Target, a SWIM zinc finger family protein from Methanobrevibacter sp.: MFILSHKKYGEFEDFDVSSESSPNTSYLVTIDHDEETCYCTCPDFRYRKDNLKFGGAKLDDNENHCKHIREVLNGSH

Starting binder, a nanobody (VHH): QVQLVESGGGLVQAGGSLRLSCTASGYDIVIHRDAWYRQAPGKERELVAAISGGGRTKYADSVKGRFTISRDNTKNTVSLQMDSLKPEDTAVYYCNAFIILLDSRSLDEFWGQGTQVTVSS

The site spans the target's strand residues Tyr9, Phe12, Asp14 and Tyr39, loop residues Glu11 and Glu35, and helix residue Arg46. The nanobody reaches it with all three binding loops, CDR1, CDR2 and CDR3. Numbering is sequential along each chain and follows no antibody scheme.

All structures and binding effects here are computed, with no experimental measurement behind them. Each design mutates the reference, meaning the best binder so far, and is compared with it.

Q: What does H32Y/R33Y/R56Y do to the starting binder?

A: It is predicted to be deleterious. In the reference, CDR1 His32 rests against the target's Phe12 and Tyr39, while Arg33 and CDR2 Arg56 form salt bridges with the target's Glu11 and Glu35. Tyrosine cannot supply their positive charge, which may matter on this acidic patch. The mutant has no reliable binding pose, so its contacts are unknown.

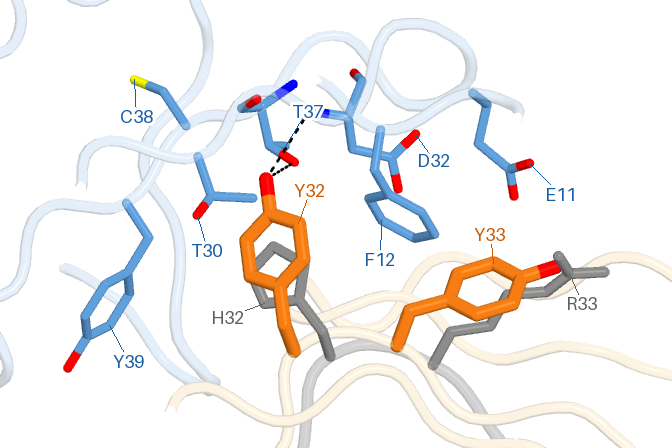
H32Y and R33Y near the target's Glu11, Phe12 and Tyr39, with old side chains gray, new ones orange and target residues blue. The close-ups each come from a single predicted structure, whose polar contacts are dashed; a bond that most other predictions lack is treated as absent in the text.

Q: How does G54M/I100V/R105W fare?

A: The modelled interface deteriorates. The design shortens CDR3 Ile100, which lies against the target's Tyr39, and replaces Arg105, which hydrogen-bonds to the target's Ser26 backbone. It also enlarges CDR2 Gly54. No dependable structure emerges to show which change matters.

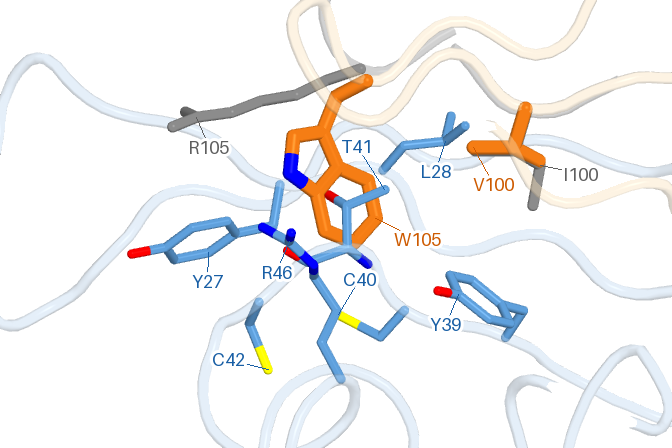
R105W and I100V on the reference pose, near the target's Tyr27, Tyr39 and Thr41.

Q: What follows from R33F/G54E/S106A/L107F?

A: A predicted loss, with the binder's placement uncertain. Phe33 cannot keep the salt bridge to the target's Glu11, and Glu54 brings negative charge toward an acidic region. In CDR3, Ser106 only grazes the target's Leu28, but a ring at 107 may fit poorly where leucine meets the target's Phe12 and Asp14.

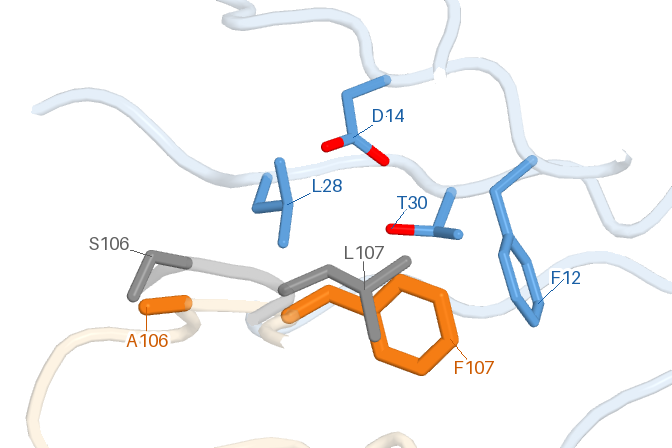
L107F and S106A on the reference pose, near the target's Phe12, Asp14 and Leu28.

Q: What is the effect of F98I/L102V/E109R?

A: These CDR3 mutations are predicted to be about neutral. Ile98 keeps phenylalanine's contact with the target's Phe12 but loses Tyr9, to which the binder's Arg109 now makes a backbone hydrogen bond where glutamate merely packed. Val102 retains the target's Arg46 and adds Thr41, and the binder's Asp28 gains a salt bridge to Arg46. Gains and losses may cancel, and the reference stays.

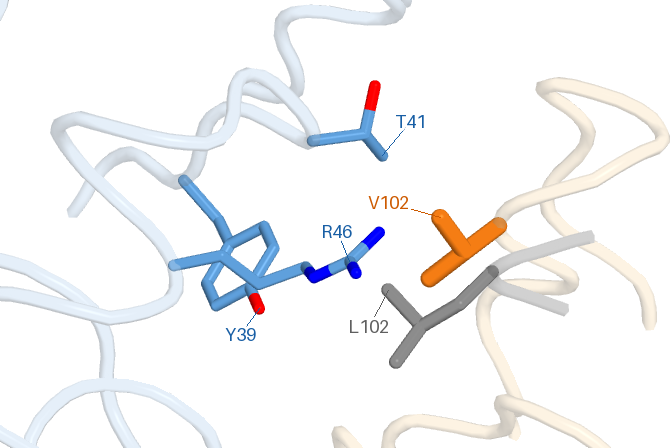
L102V beside the target's Tyr39, Thr41 and Arg46.

Q: How does H32I/G54S/L102K/E109Y compare?

A: It is predicted to be deleterious, and its pose is unresolved. Lys102 puts a positive charge where leucine leans on the target's Arg46, so repulsion is plausible. The binder's His32 and Glu109, which touch target aromatic rings, also change, as does Gly54, so the cause remains open.

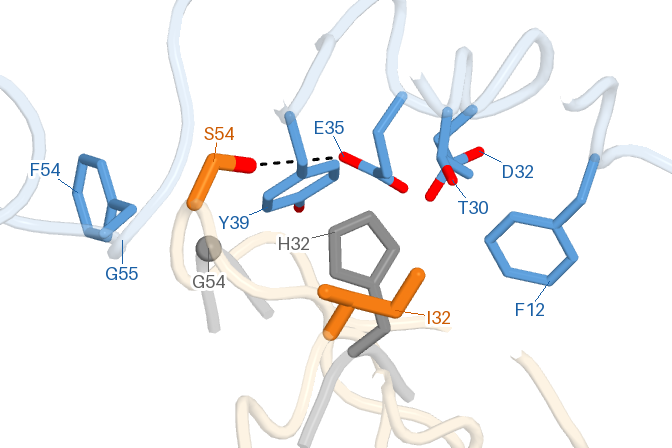
H32I and G54S near the target's Phe12, Tyr39 and Phe54.

Q: What happens with G53Y/R56Y in CDR2?

A: Predicted binding is essentially unchanged, and the reference is kept. The nanobody does, however, adopt a different pose. Its Gly53 only brushes the target's Phe54 and Gly55, whereas Tyr53 lies against the target's Thr41 and Arg46. Binder position 56 trades its salt bridge with the target's Glu35 for packing on Gly55. A similar outcome can thus conceal a different arrangement.

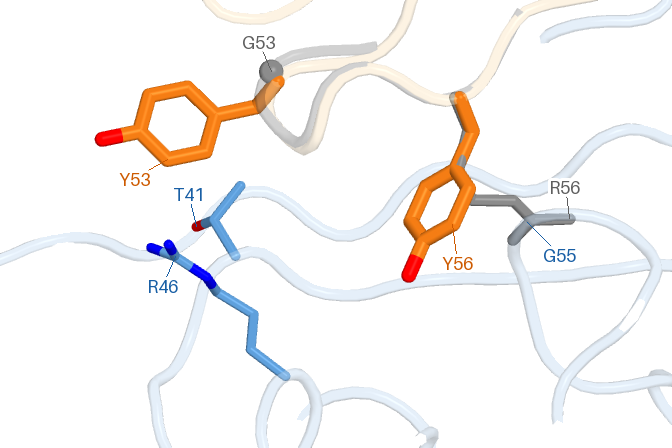
R56Y and G53Y near the target's Thr41, Arg46 and Gly55, with the old binder overlaid on the new pose.

Q: What does H32I/R33E/I100S/R105K bring?

A: A predicted loss, without a trustworthy complex. The binder's Glu33 reverses the charge facing the target's Glu11, and Ser100 offers little nonpolar surface to the target's Tyr39. Either could be costly, though neither can be separated from the mutations at 32 and 105.

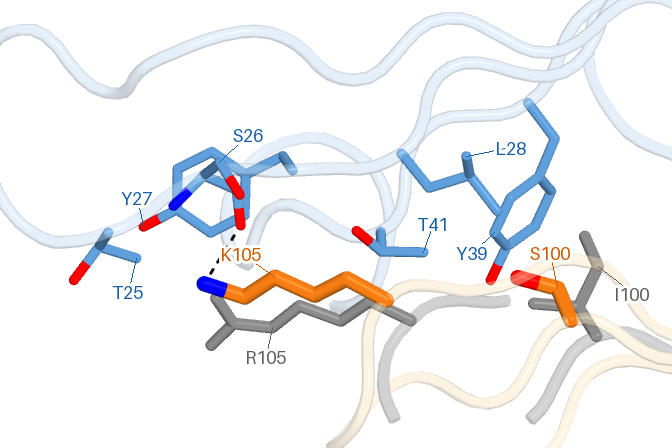
R105K and I100S near the target's Ser26, Tyr39 and Thr41.

Q: How does R56K/F98W/I100L/L107I turn out?

A: The modelled interface deteriorates, and no pose is well supported. Each mutation keeps its chemical class while changing shape. In the reference, the binder's Phe98, Ile100 and Leu107 together cover the target's Tyr9, Phe12 and Tyr39, and Arg56 pairs with the target's Glu35. Hydrophobicity and charge alone may not be enough to preserve that fit.

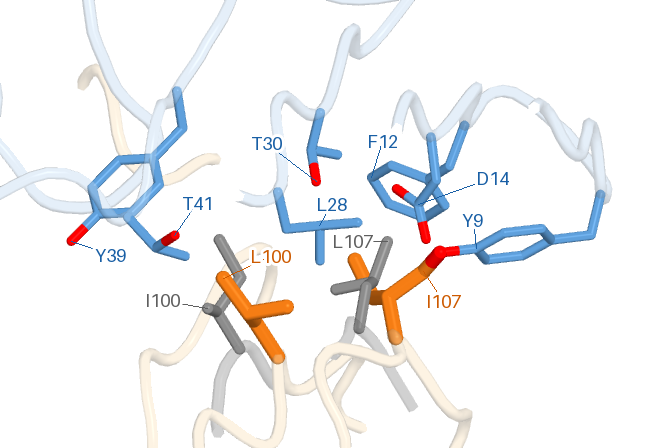
L107I and I100L near the target's Phe12, Asp14 and Tyr39.

Q: What is predicted for I100K/L102I/R105Y?

A: The combination is deleterious in the model, which cannot place it with confidence. Lys100 introduces charge where isoleucine covers the target's Tyr39, a possible burial penalty. The binder side chains meeting the target's Arg46 and Ser26 change too.

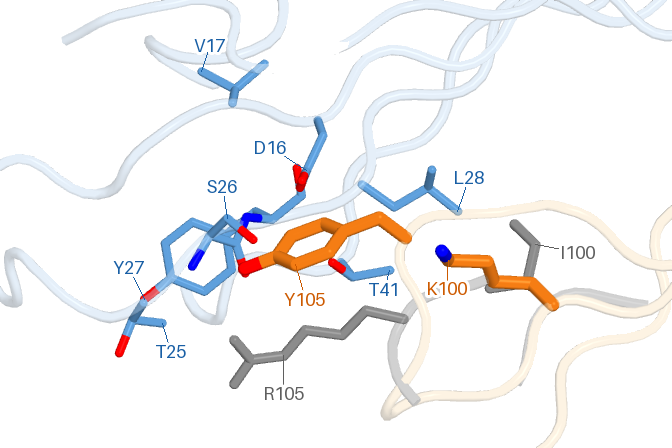
R105Y and I100K on the reference pose, near the target's Ser26, Tyr27 and Thr41.

Q: Where does G53N/F98R/R105G/L107N lead?

A: To a predicted loss, with no credible pose. The binder's Phe98 and Leu107, which both lie against the target's Phe12, become polar together, probably weakening that packing. Gly105 may also loosen CDR3, and the effect of Asn53 is hidden among the rest.

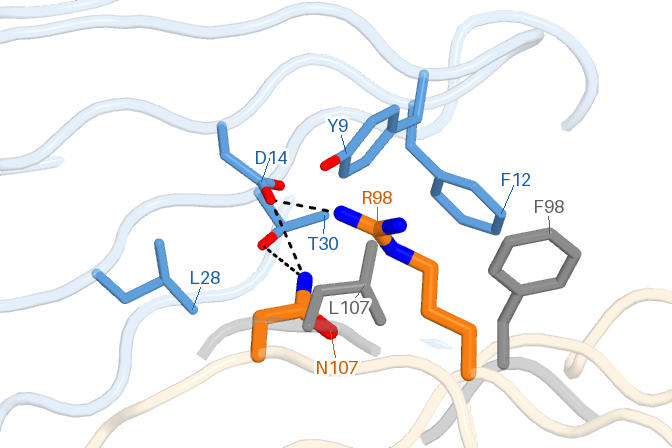
L107N and F98R near the target's Tyr9, Phe12 and Asp14.

Q: What comes of S52N/S106W?

A: The pair is predicted to be deleterious. CDR2 Ser52 hydrogen-bonds to the target's Glu35, and asparagine may not reproduce its geometry. Trp106 adds considerable bulk where serine hardly reaches the target's Leu28. The mutant's pose is too uncertain to test either idea.

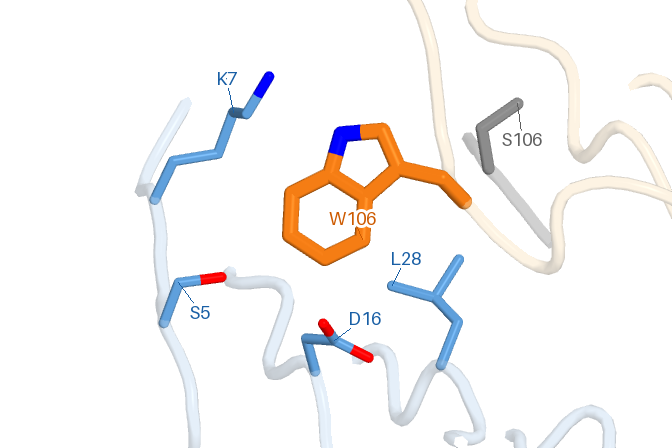
S106W near the target's Lys7, Asp16 and Leu28.

Q: How does R33K/G53Y/R56H/F98L perform?

A: The modelled interface deteriorates, leaving no settled pose. Both binder arginines that pair with the target's Glu11 and Glu35 are replaced, one by a usually uncharged histidine. Leu98 also removes the ring against the target's Tyr9 and Phe12. Tyr53 appeared earlier in a neutral design, so its presence alone does not explain the result.

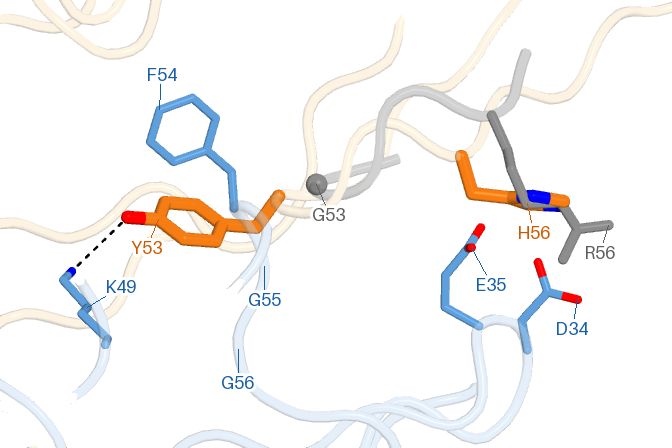
G53Y and R56H near the target's Glu35, Phe54 and Gly55.

Q: What does L102F/R105S do?

A: It gives a large predicted gain and becomes the reference. Phe102 keeps leucine's contact with the target's Arg46 and extends to Tyr39 and Thr41; an aromatic face suits an arginine's flat, charged end. Ser105 retains the hydrogen bond to the target's Ser26 backbone, adds one to Thr41 and packs against Tyr27 and Thr41.

In CDR1, Asp28 gains a salt bridge to the target's Arg46, and Val30 shifts from the target's Tyr39 to Phe54. A larger ring and a smaller polar group seem to seat CDR3 better, but their contributions are not separated.

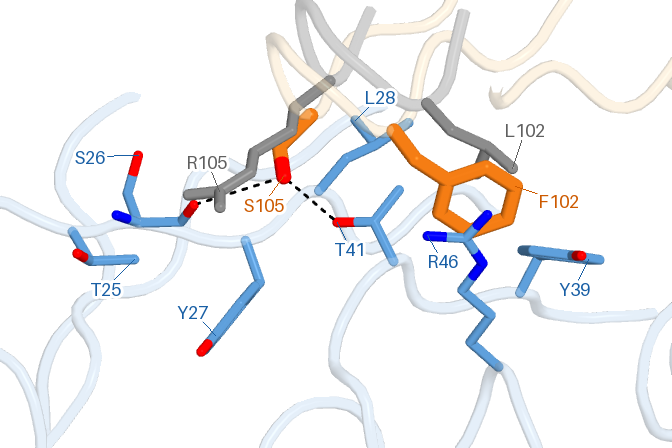
R105S and L102F near the target's Ser26, Tyr39, Thr41 and Arg46.

Q: How does R33H/R56N/F102Y affect this reference?

A: It is predicted to be strongly deleterious, with no reliable pose. The binder loses the arginines bridging to the target's Glu11 and Glu35, and Tyr102 adds a hydroxyl to the ring packed among the target's Tyr39, Thr41 and Arg46. Lost charge pairing or crowding could be responsible.

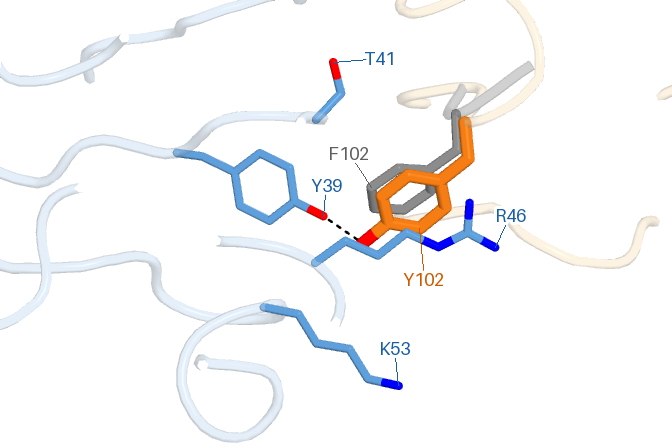
F102Y beside the target's Tyr39, Thr41 and Arg46.

Q: What is the outcome of G54V/F98H?

A: A large predicted loss. His98 still touches the target's Phe12 but loses Tyr9, while the binder's Val54, like glycine before it, only skims the target. The more polar ring may suit this aromatic patch poorly. However, Ile98 also lost Tyr9 in a neutral design, so that contact alone does not explain the drop.

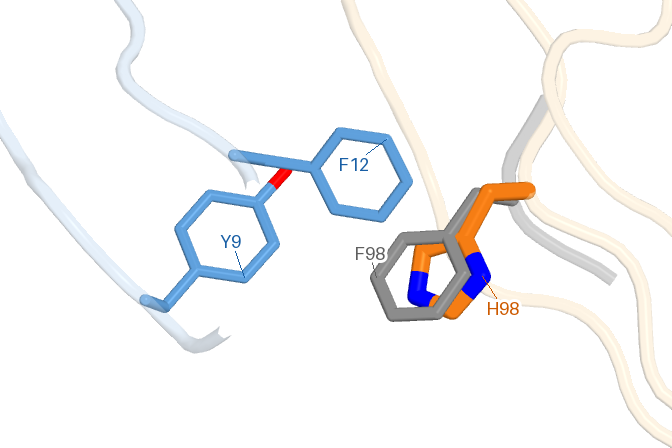
F98H beside the target's Tyr9 and Phe12.

Q: What results from H32L/G54V/S106R/L107R?

A: The modelled interface improves, and this design becomes the reference. Arg107 keeps leucine's contact with the target's Phe12 and forms a salt bridge with Asp14, suiting a spot that is both aromatic and acidic. Val54 now packs against the target's Glu35 and Phe54, so it is not always harmful. Leu32 preserves histidine's contacts, and Arg106 remains peripheral.

Elsewhere, the binder's Asp28 gains a salt bridge to the target's Lys49, while its Lys58 loses one to the target's Asp34. The credit belongs to the whole set.

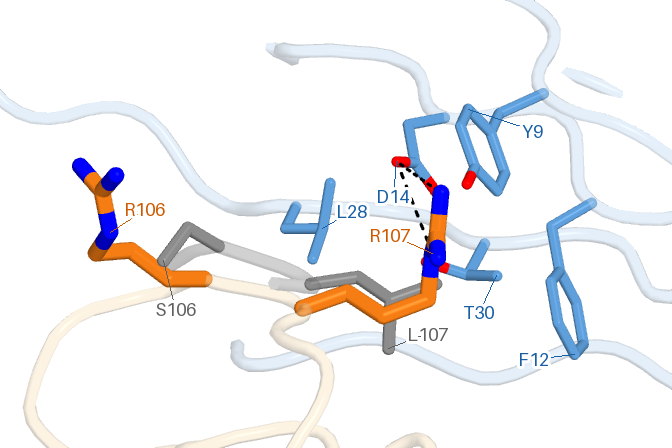
L107R and S106R near the target's Phe12, Asp14 and Leu28.

Q: How does R33H/F102D fare?

A: The modelled interface deteriorates sharply, and the pose becomes uncertain. The binder's Phe102 now lies against the target's Thr41, Phe45, Arg46 and Lys49. Aspartate might complement the basic residues, but it gives up the ring's broad packing surface. His33 also removes the charge paired with the target's Glu11, so the blame cannot be assigned.

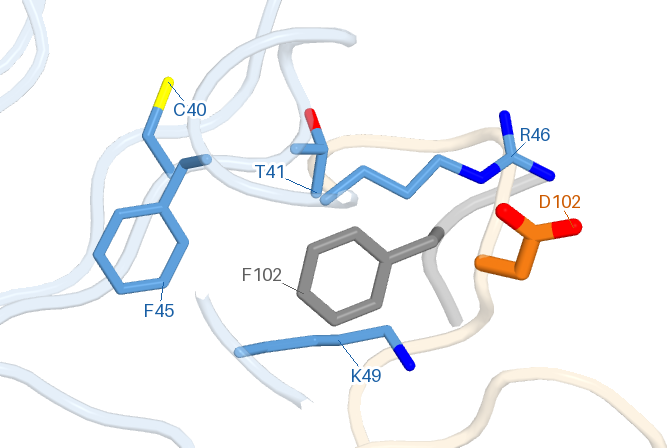
F102D on the reference pose, near the target's Thr41, Phe45, Arg46 and Lys49.

Q: What does S52R/G53N/D103G produce?

A: It is predicted to be beneficial and is carried forward as the reference. Where the binder's Ser52 hydrogen-bonded to the target's Glu35, the long, positive Arg52 forms salt bridges with the target's Glu11, Asp32, Asp34 and Glu35. Asn53 turns a glancing contact into hydrogen bonds with the target's Tyr39 and Phe54 backbone.

These gains apparently outweigh the salt bridges lost between binder Asp103 and target Arg46, and between binder Arg33 and target Glu11. Asn53 also appeared in an earlier predicted loss, so context matters.

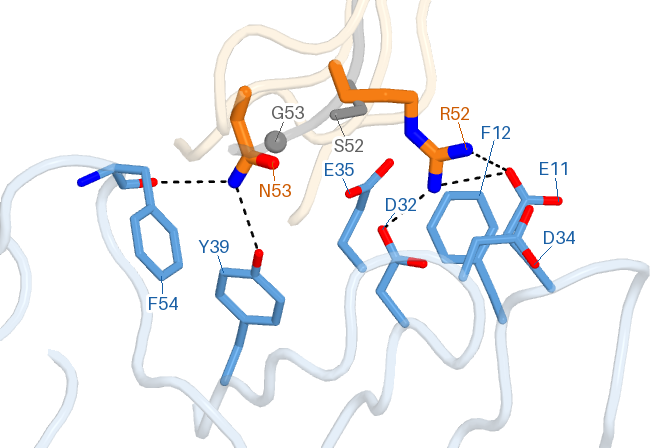
S52R and G53N near the target's Glu11, Asp32, Asp34, Glu35 and Tyr39.

Q: What happens with G103Y/S105Y/R107Y?

A: A large predicted loss, without a convincing pose. The design replaces the binder's Ser105, hydrogen-bonded to the target's Thr41, and Arg107, paired with the target's Asp14. Together with Tyr103, in place of a glycine that scarcely meets the target, the new rings may also crowd CDR3.

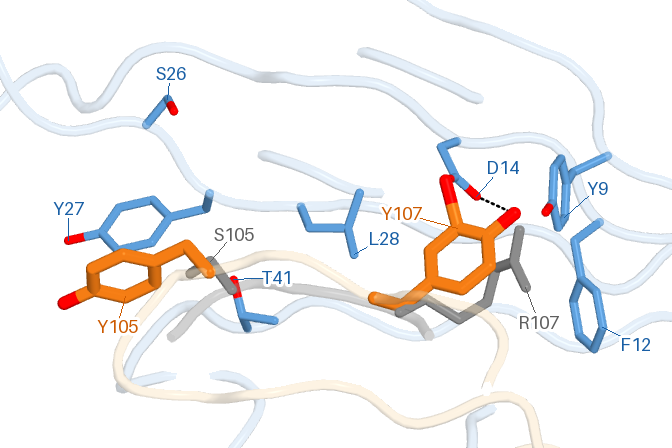
R107Y and S105Y near the target's Phe12, Asp14 and Thr41.

The best design overall combines L102F/R105S, H32L/G54V/S106R/L107R and S52R/G53N/D103G. Its interface is modelled with confidence, and its predicted binding is far better than that of the starting nanobody.

Final sequence: QVQLVESGGGLVQAGGSLRLSCTASGYDIVILRDAWYRQAPGKERELVAAIRNVGRTKYADSVKGRFTISRDNTKNTVSLQMDSLKPEDTAVYYCNAFIILFGSSRRDEFWGQGTQVTVSS

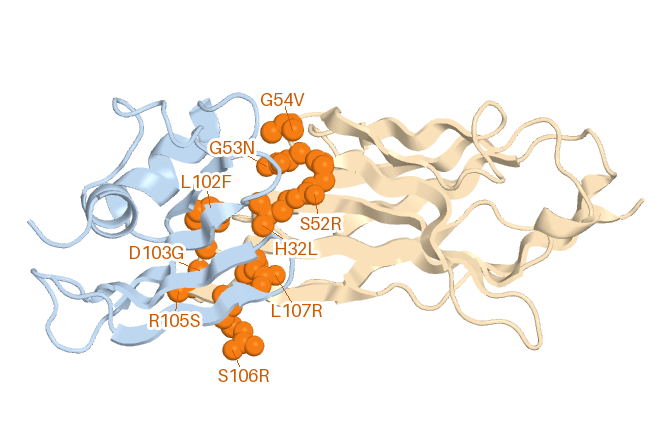
The final complex, with the target pale blue, the binder pale orange and side chains that differ from the start as orange spheres.

The predictions favor nonpolar cover for the target's Tyr9, Phe12 and Tyr39, supplied by the binder's Val30, Leu32, Phe98 and Ile100. They also favor phenylalanine at binder position 102, against the target's Thr41 and Arg46, with a small hydrogen-bonding serine at 105.

Around this core, the favored charges complement the target's: the binder's Arg52 and Arg56 face the acidic patch around Glu35, its Arg107 faces Asp14, and its Asp28 faces Arg46 and Lys49. The binder's Asn53 adds hydrogen bonds, and its Val54 adds packing.

The predictions argue against polar residues at binder positions 98 and 100, charge at 102, large rings at 105 or 107, and stripping positive charge from the acidic patch. Because every design changes several residues, these preferences are inferences from combinations.